The target is a DUF4917 family protein from Campylobacter.

Target sequence: MIKTISKYITEEYYERIFFKMNDKNQLLTYEDIKRKMTMLSQKNNVLLLGNGFSIAYEANFSFENLINNMNKNDNIINNLFSKLELTNSHDIEEIMKHLEISQRVLECFDFNDKSSIVEEYKIKLKEEFIKIIREKHPKFLDEKSSTAIEFIESYSNIFTLNYDLLLYWLIMEYNKQAKDDKRKKYCDGFFKKDSSLIFQKDYRDKNFFFLHGALHLFEIDNKLIKIRNKDKAILDQIIQQIDNKNYPVCFRWRF

Starting minibinder sequence: GEGDEFNIVVVVAPGENSEGMIETPQEAADDTDDPRIKRALLMQVEAVEILLAEQRREEARRQ

A model of the two together, with the target as the first chain:
Amino acid sequence: MIKTISKYITEEYYERIFFKMNDKNQLLTYEDIKRKMTMLSQKNNVLLLGNGFSIAYEANFSFENLINNMNKNDNIINNLFSKLELTNSHDIEEIMKHLEISQRVLECFDFNDKSSIVEEYKIKLKEEFIKIIREKHPKFLDEKSSTAIEFIESYSNIFTLNYDLLLYWLIMEYNKQAKDDKRKKYCDGFFKKDSSLIFQKDYRDKNFFFLHGALHLFEIDNKLIKIRNKDKAILDQIIQQIDNKNYPVCFRWRF
Amino acid sequence: GEGDEFNIVVVVAPGENSEGMIETPQEAADDTDDPRIKRALLMQVEAVEILLAEQRREEARRQ
């Protein structure tokens, strides 16, 4: 009987490796885990990805890193991230909701000049967010993707706490290769219709899940919409949504 | 059944938000109807709890 294998990755040296292991007492190297997972039934292999996975691959994929690198020299912008007691300190959608509510309250008090100032900061925050996505987020996968795909393909269920596009792009590349090789594809649990995406209850042999939401997932008119990875335009489509005041869902899980 | 053991791998950064690593998968488990996915999520919570306990023991040894 194979016991549950818990792996902790303490990132002391993450520039070279997607994960780094404390090798004392049950922690394994990447190669040890890869070999061990190949020998196990993939049906029961489960992967949980946190921010360390994205940082180890390329820090500019990490949503937390992108938000931390946003220009916050303006004291009010800095306060929006630090003083609103956000559920998630990087939750730009929550900030925008606070600002919208505050505008309505200010208008009820006839403080229209202050409501206008809030509007200016909504626009400024939007522009800084679009700017950091354009300037820092990778445009496409690089040669490291083949190594990352080899790592993730041994798991039947992949759950991510990350908001970024890295896992999505790796899985889309895996699925392309799997189609060519007649292997099982990963399913994200969304029903593939143009206008709406519905989570399927009958999961496939391979699944992947965004537990916190993701950059390519939006709630529009009470519907969860997935931006498809058609080509190199996905970032432009994300930016277009943000420019239209729709923000990626950064929320508690909605399965 | 037999053979229902899960092999869990967790890839996180040092000091990553421990509450999100437990609360989010636990909430997802509570909301999912599929018994296999629910069990995978709950086993992840257990793995993270083991990981966090090991971190606390390691910190205590450094003191």
């Amino acid at each position: 009987m194979i016991k549950t294998i818990s792996k902790y990755i303490t990132e002391e040296y993450y520039e070279r490796i997607f994960f780094k292991m404390n090798d004392k007492n049950q922690l394994l190297t990447y190669e040890d885990i890869k070999r061990k997972m190949t020998m196990l039934s993939q049906k029961n292999n489960v992967l949980l990805l946190g921010n360390g996975f994205s940082i180890a691959y390329e820090a500019n994929f990490s949503f937390e890193n992108l938000i931390n690198n946003m220009n916050k020299n303006d004291n009010i912008i800095n306060n929006l991230f630090s003083k609103l007691e956000l559920t998630n300190s990087h939750d730009i959608e929550e900030i925008m909701k606070h600002l919208e509510i505050s505008q309505r309250v200010l208008e009820c008090f006839d403080f229209n000049d202050k409501s206008s100032i809030v509007e200016e900061y909504k626009i400024k925050l939007k522009e800084e967010f679009i700017k950091i996505i354009r300037e820092k987020h990778p445009k496409f996968l690089d040669e490291k993707s083949s190594t990352a795909i080899e790592f993730i393909e041994s798991y039947s269920n992949i759950f991510t706490l990350n908001y970024d596009l890295l896992l999505y792009w790796l899985i889309m590349e895996y699925n392309k290769q799997a189609k060519d090789d007649k292997r099982k594809k990963y399913c994200d649990g969304f029903f593939k219709k143009d206008s709406s995406l519905i989570f399927q209850k009958d999961y496939r042999d391979k699944n992947f899940f965004f537990l916190h939401g993701a950059l390519h997932l939006f709630e529009i008119d009470n519907k969860l919409i997935k931006i498809r990875n058609k080509d190199k335009a996905i970032l432009d489509q994300i930016i277009q949504q943000i420019d239209n005041k729709n923000y990626p869902v950064c929320f508690r899980w909605r399965f | 059944g037999e053979g229902d053991e899960f092999n869990i791998v967790v890839v996180v950064a040092p000091g990553e938000n421990s509450e999100g690593m437990i609360e989010t998968p636990q909430e997802a488990a509570d909301d999912t109807d599929d018994p296999r996915i629910k069990r995978a999520l709950l086993m992840q919570v257990e793995a993270v709890e083991i990981l966090l306990a090991e971190q606390r023991r390691e910190e205590a040894r450094r003191q």

All structures and binding outcomes here are computed predictions, not measurements.

## Trial 1: E5N+V10I

Binder loop residue E5 grazes target M1, K3 and N44, while V10, on the binder's strand, forms a backbone hydrogen bond with target K7 and rests against L48. With both replacements, predicted binding is far weaker. No reliable pose emerges, and the two effects cannot be separated.

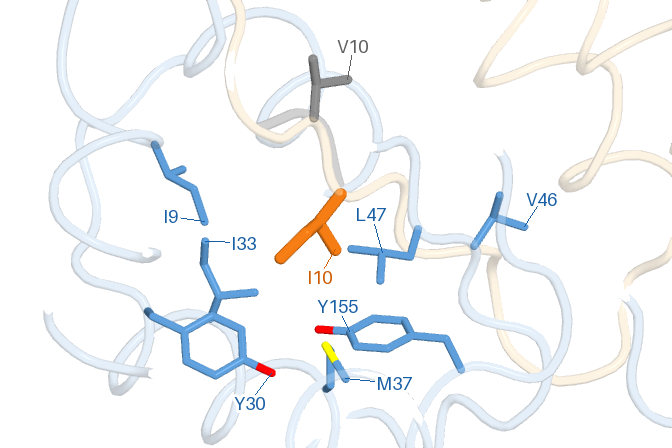
V10I near target V46, L47 and Y155, with the old side chain gray, the new one orange and target residues blue. The close-ups each come from a single predicted structure, whose polar contacts are dashed; the description keeps to bonds found in a majority of the models.

## Trial 2: I8K

Binder strand residue I8 lies against target T4 and V46 and pairs with the backbone of target I5. The lysine variant is expected to be a much weaker binder. It cannot be placed with confidence, possibly because a charge is poorly suited to the nonpolar surface at target V46.

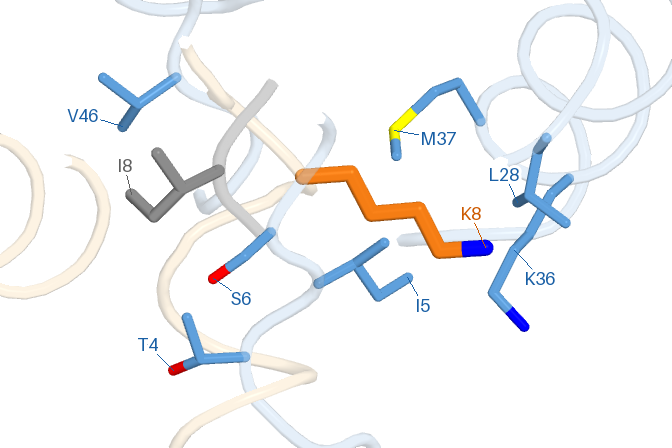
I8K overlaid on the parent's pose, near target T4, I5 and V46.

## Trial 3: T32E+A40I

Binder loop residue T32 only brushes target Y203, and A40, in the second helix, contacts target V46 and F159. The pair is predicted to boost binding, and the variant becomes the parent sequence. E32 forms a salt bridge with target K201 and both packs against and hydrogen-bonds to Y203. I40 keeps alanine's partners, although binder R36 loses its hydrogen bond to target N44 and binder I37 its contact with target F159. The charge pairing, fuller hydrophobic packing or both may account for the gain.

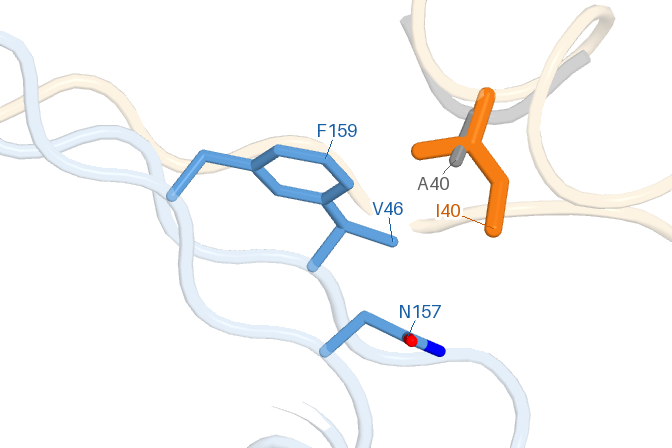
A40I beside target V46, N157 and F159.

## Trial 4: N17H+M21Q

In a binder loop, N17 hydrogen-bonds to target N88; in the first helix, M21 leans on target L161. Predicted binding is much weaker after these replacements. The variant has no dependable pose, which could reflect a disrupted hydrogen bond or a polar amide placed against leucine.

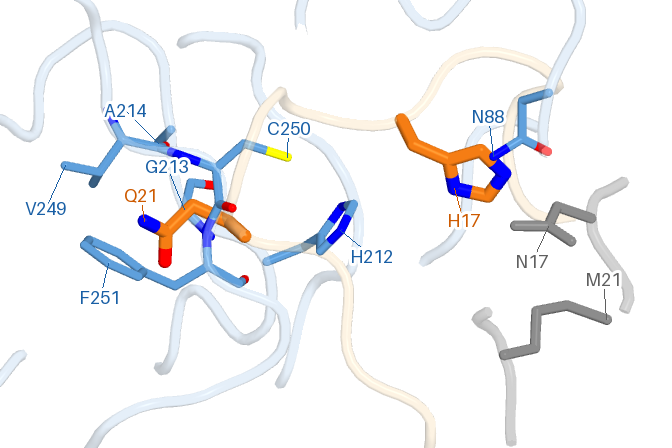
N17H+M21Q overlaid on the parent's pose, with target N88, H212 and F251.

## Trial 5: N7Y+E54Y

Binder strand residue N7 pairs with the backbone of target N44 and V46, hydrogen-bonds to N45 and touches F19 and L40. Binder E54, in the second helix, skims target L27. The two tyrosines are predicted to diminish binding sharply. No trustworthy complex results. A ring may be too large for the space at position 7, though that replacement is not tested alone.

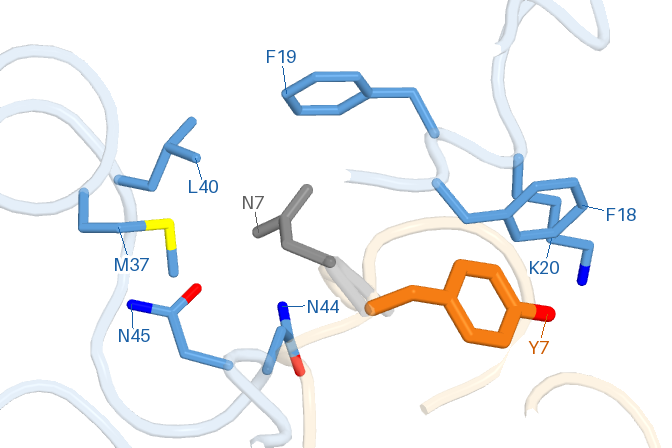
N7Y overlaid on the parent's pose, near target F19, L40 and N45.

## Trial 6: V9E+V11R

Both binder valines pair with the target backbone. V9 also packs among target I33, M37, L47 and Y155, and V11 against target L49, F53 and F151. This variant is expected to be a far weaker binder. Its placement is uncertain, plausibly because burying either charge among these largely nonpolar side chains is costly.

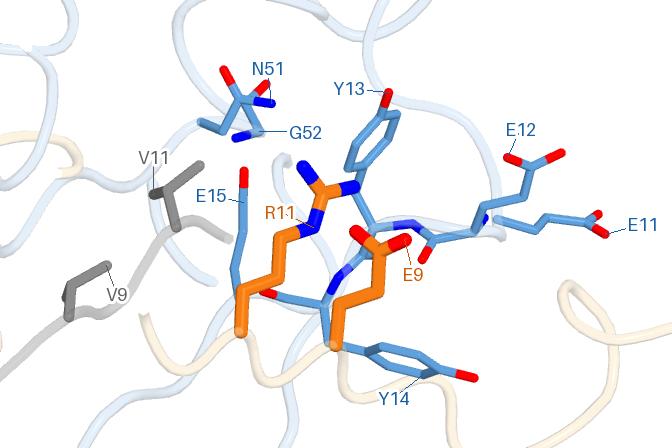
V9E+V11R overlaid on the parent's pose, with target Y13, Y14, N51 and G52.

## Trial 7: E16R

Binder loop residue E16 sits against target G50 and N51 and hydrogen-bonds to the backbone of N51 and G52. With arginine there, predicted binding is far weaker. No reliable pose is found. Glutamate probably accepts hydrogen bonds from backbone NH groups, a role that arginine's positive side chain cannot fill.

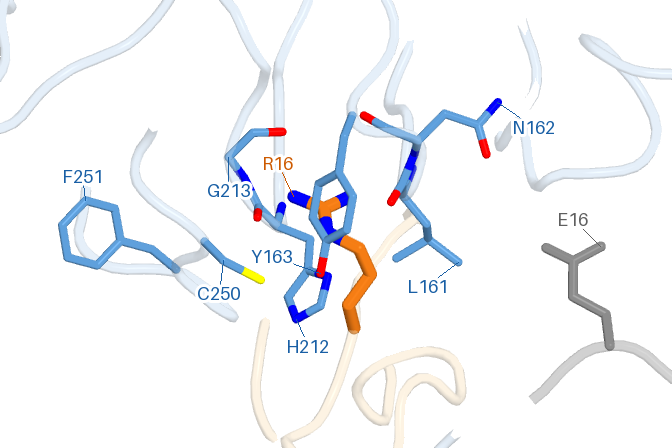
E16R overlaid on the parent's pose, near target L161, Y163 and H212.

## Trial 8: A13R+I40V

Binder loop residue A13 lightly touches target Y13, G52 and I55, while helical I40 contacts target V46 and F159. Together the replacements are predicted to diminish binding greatly. R13 packs against target G52 and I55 and forms a salt bridge with E64, and V40 keeps isoleucine's partners. Binder T24 gains a hydrogen bond to target H212, while binder N17 loses its bond to target N88. These contacts do not explain so large a drop, although a crowded loop or thinner packing by valine might contribute.

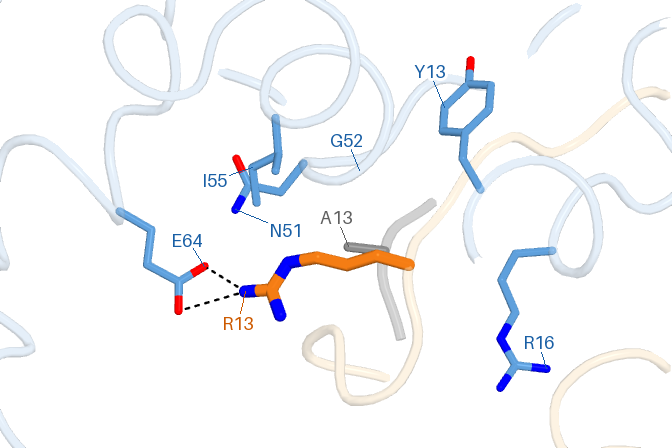
A13R with target G52, I55 and E64.

## Trial 9: T24Q

T24, in the binder's first helix, contacts target L161, L211 and R252. Predicted binding is about the same with glutamine, and the parent sequence is retained. The pose shifts, leaving Q24 without a lasting contact. Binder F6 and V11 lose some packing, but R39 gains hydrogen bonds to target K43 and N44, and I40 reaches target Y203. The gains may offset the losses.

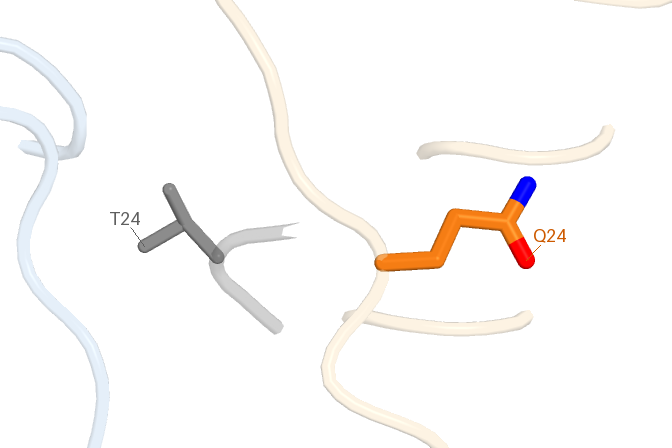
T24Q, with the old binder overlaid on the new pose.

## Trial 10: V9L

Binder V9 points from the strand toward target I33, M37, L47 and Y155. The leucine variant is expected to be a weaker binder. L9 keeps the backbone pairing but trades target I33 and M37 for I17 and F151. Binder V11 loses target F151, and hydrogen bonds elsewhere rearrange. The site seems to select for valine's compact shape as well as its hydrophobicity.

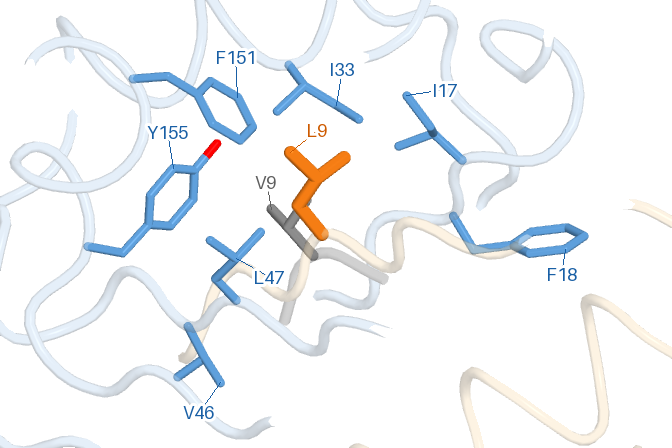
V9L among target I17, L47, F151 and Y155.

## Trial 11: D4E+M43L

Binder loop residue D4 has no consistent target partner, and M43, in the second helix, just reaches target K20. Predicted binding is stronger, and both replacements enter the parent sequence. E4 hydrogen-bonds to target N44, L43 makes no persistent contact, and binder E58 gains a salt bridge with target R16. Glutamate's extra reach may help, but an indirect effect of leucine on the helix is also possible.

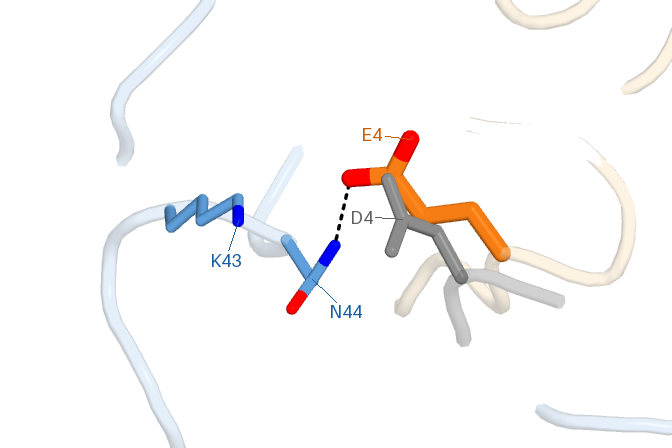
D4E beside target K43 and N44.

## Trial 12: L41S+L51I

In the binder's second helix, L41 rests on target F159 and L211, and L51 on target F18. The variant is expected to be a much weaker binder. It docks differently, with S41 hydrogen-bonded to the backbone of target L211 and I51 against target Y203 and N207. Lost hydrophobic bulk at position 41 is a plausible cause, though it is not isolated.

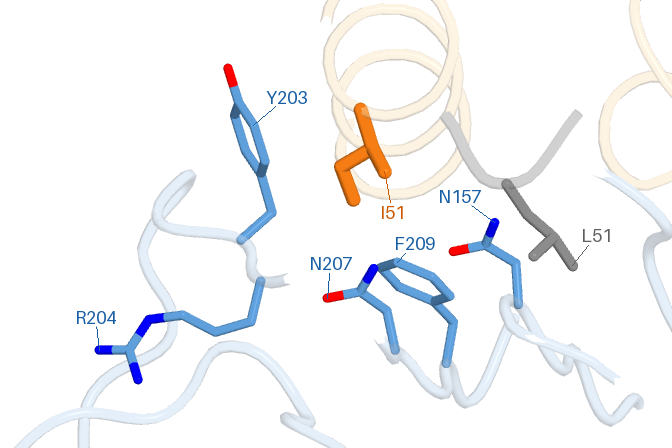
L51I near target Y203 and N207, with the old binder overlaid on the new pose.

## Trial 13: V10N+I37L

In the parent sequence, strand residue V10 now pairs with the backbone of target F18 and still touches L48. Binder I37, in the second helix, meets target Y203 and F209. These replacements are predicted to diminish binding severely. No pose is well supported. As in trial 1, altering V10 may disturb the strand, but a second replacement again clouds the inference.

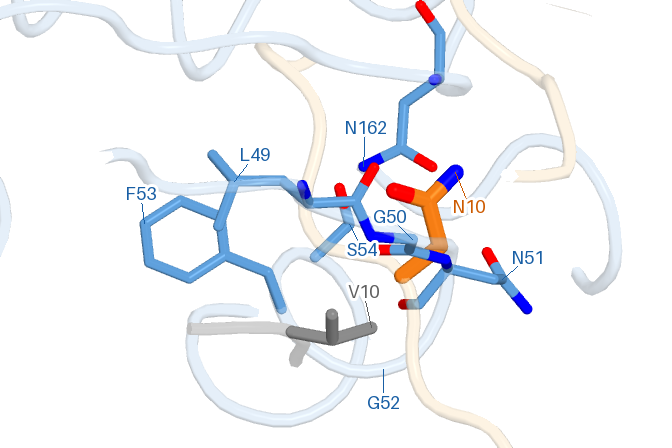
V10N overlaid on the parent's pose, near target L49, G50 and F53.

## Trial 14: P25V

P25, in the binder's first helix, contacts target L161 and L211. Valine is predicted to boost binding and is carried forward. V25 packs against target L48 instead, and binder M21 gains the same partner. Restoring the backbone NH that proline lacks may steady the helix and let both side chains cover this leucine.

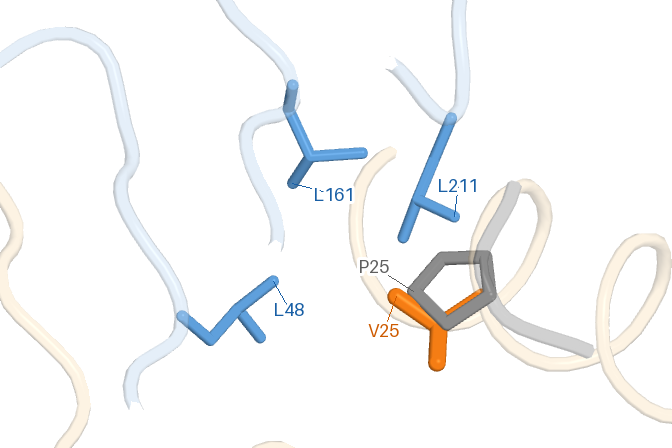
P25V with target L48, L161 and L211.

## Trial 15: I37Y

Binder I37 lies against the aromatic target residues F159, Y203 and F209. Tyrosine leaves predicted binding essentially unchanged, so the parent sequence stands. Y37 keeps target Y203 and F209, gives up F159 and hydrogen-bonds to N157 and N207, while binder E46 gains a salt bridge with target K20. The new polar contacts may merely compensate for lost packing and the cost of shedding water.

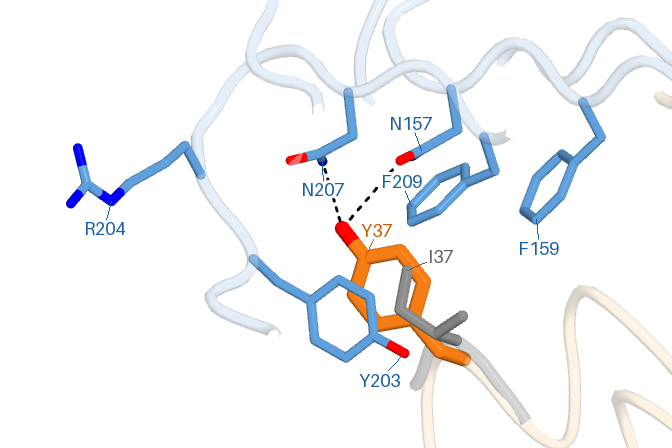
I37Y among target N157, Y203, N207 and F209.

## Final design and target preferences

The best design is that of trial 14, which carries D4E+P25V+T32E+A40I+M43L. It has a confidently modelled interface and is expected to be a far stronger binder than the start.

Final sequence: GEGEEFNIVVVVAPGENSEGMIETVQEAADDEDDPRIKRILLLQVEAVEILLAEQRREEARRQ

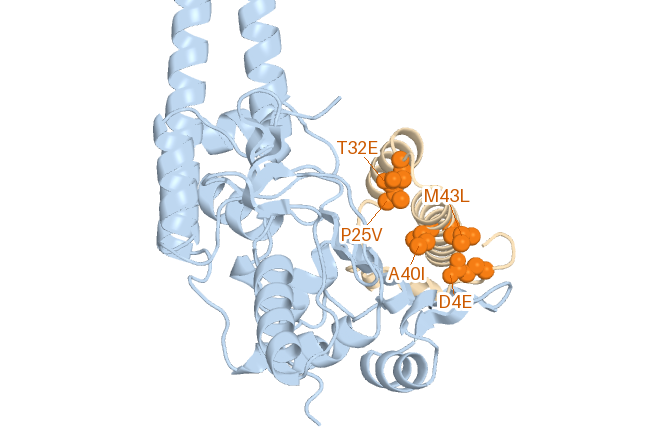
The whole final complex, with the target pale blue, the binder pale orange and side chains that differ from the start as orange spheres.

The predictions favor a binder strand, positions 7 to 12, that pairs with the target backbone along N44 to G50 on one side and at R16 and F18 on the other. They favor asparagine at 7, isoleucine at 8 and compact valines at 9 to 11, followed by a hydrogen-bond acceptor at 16 for the backbone of target N51 and G52.

On the binder's helices, they favor nonpolar side chains at 21, 25, 40 and 41 over target V46, L48, F159, L161 and L211. Position 37 accepts isoleucine or tyrosine, and 24 threonine or glutamine. Glutamates at 4 and 32, reaching target N44 and K201, accompany predicted gains.

Single replacements argue against a positive charge at 8 or 16, leucine at 9 and proline at 25. Paired replacements suggest, less firmly, avoiding charges at 9 and 11, bulk at 7 and 13, and polar side chains at 10, 21 and 41.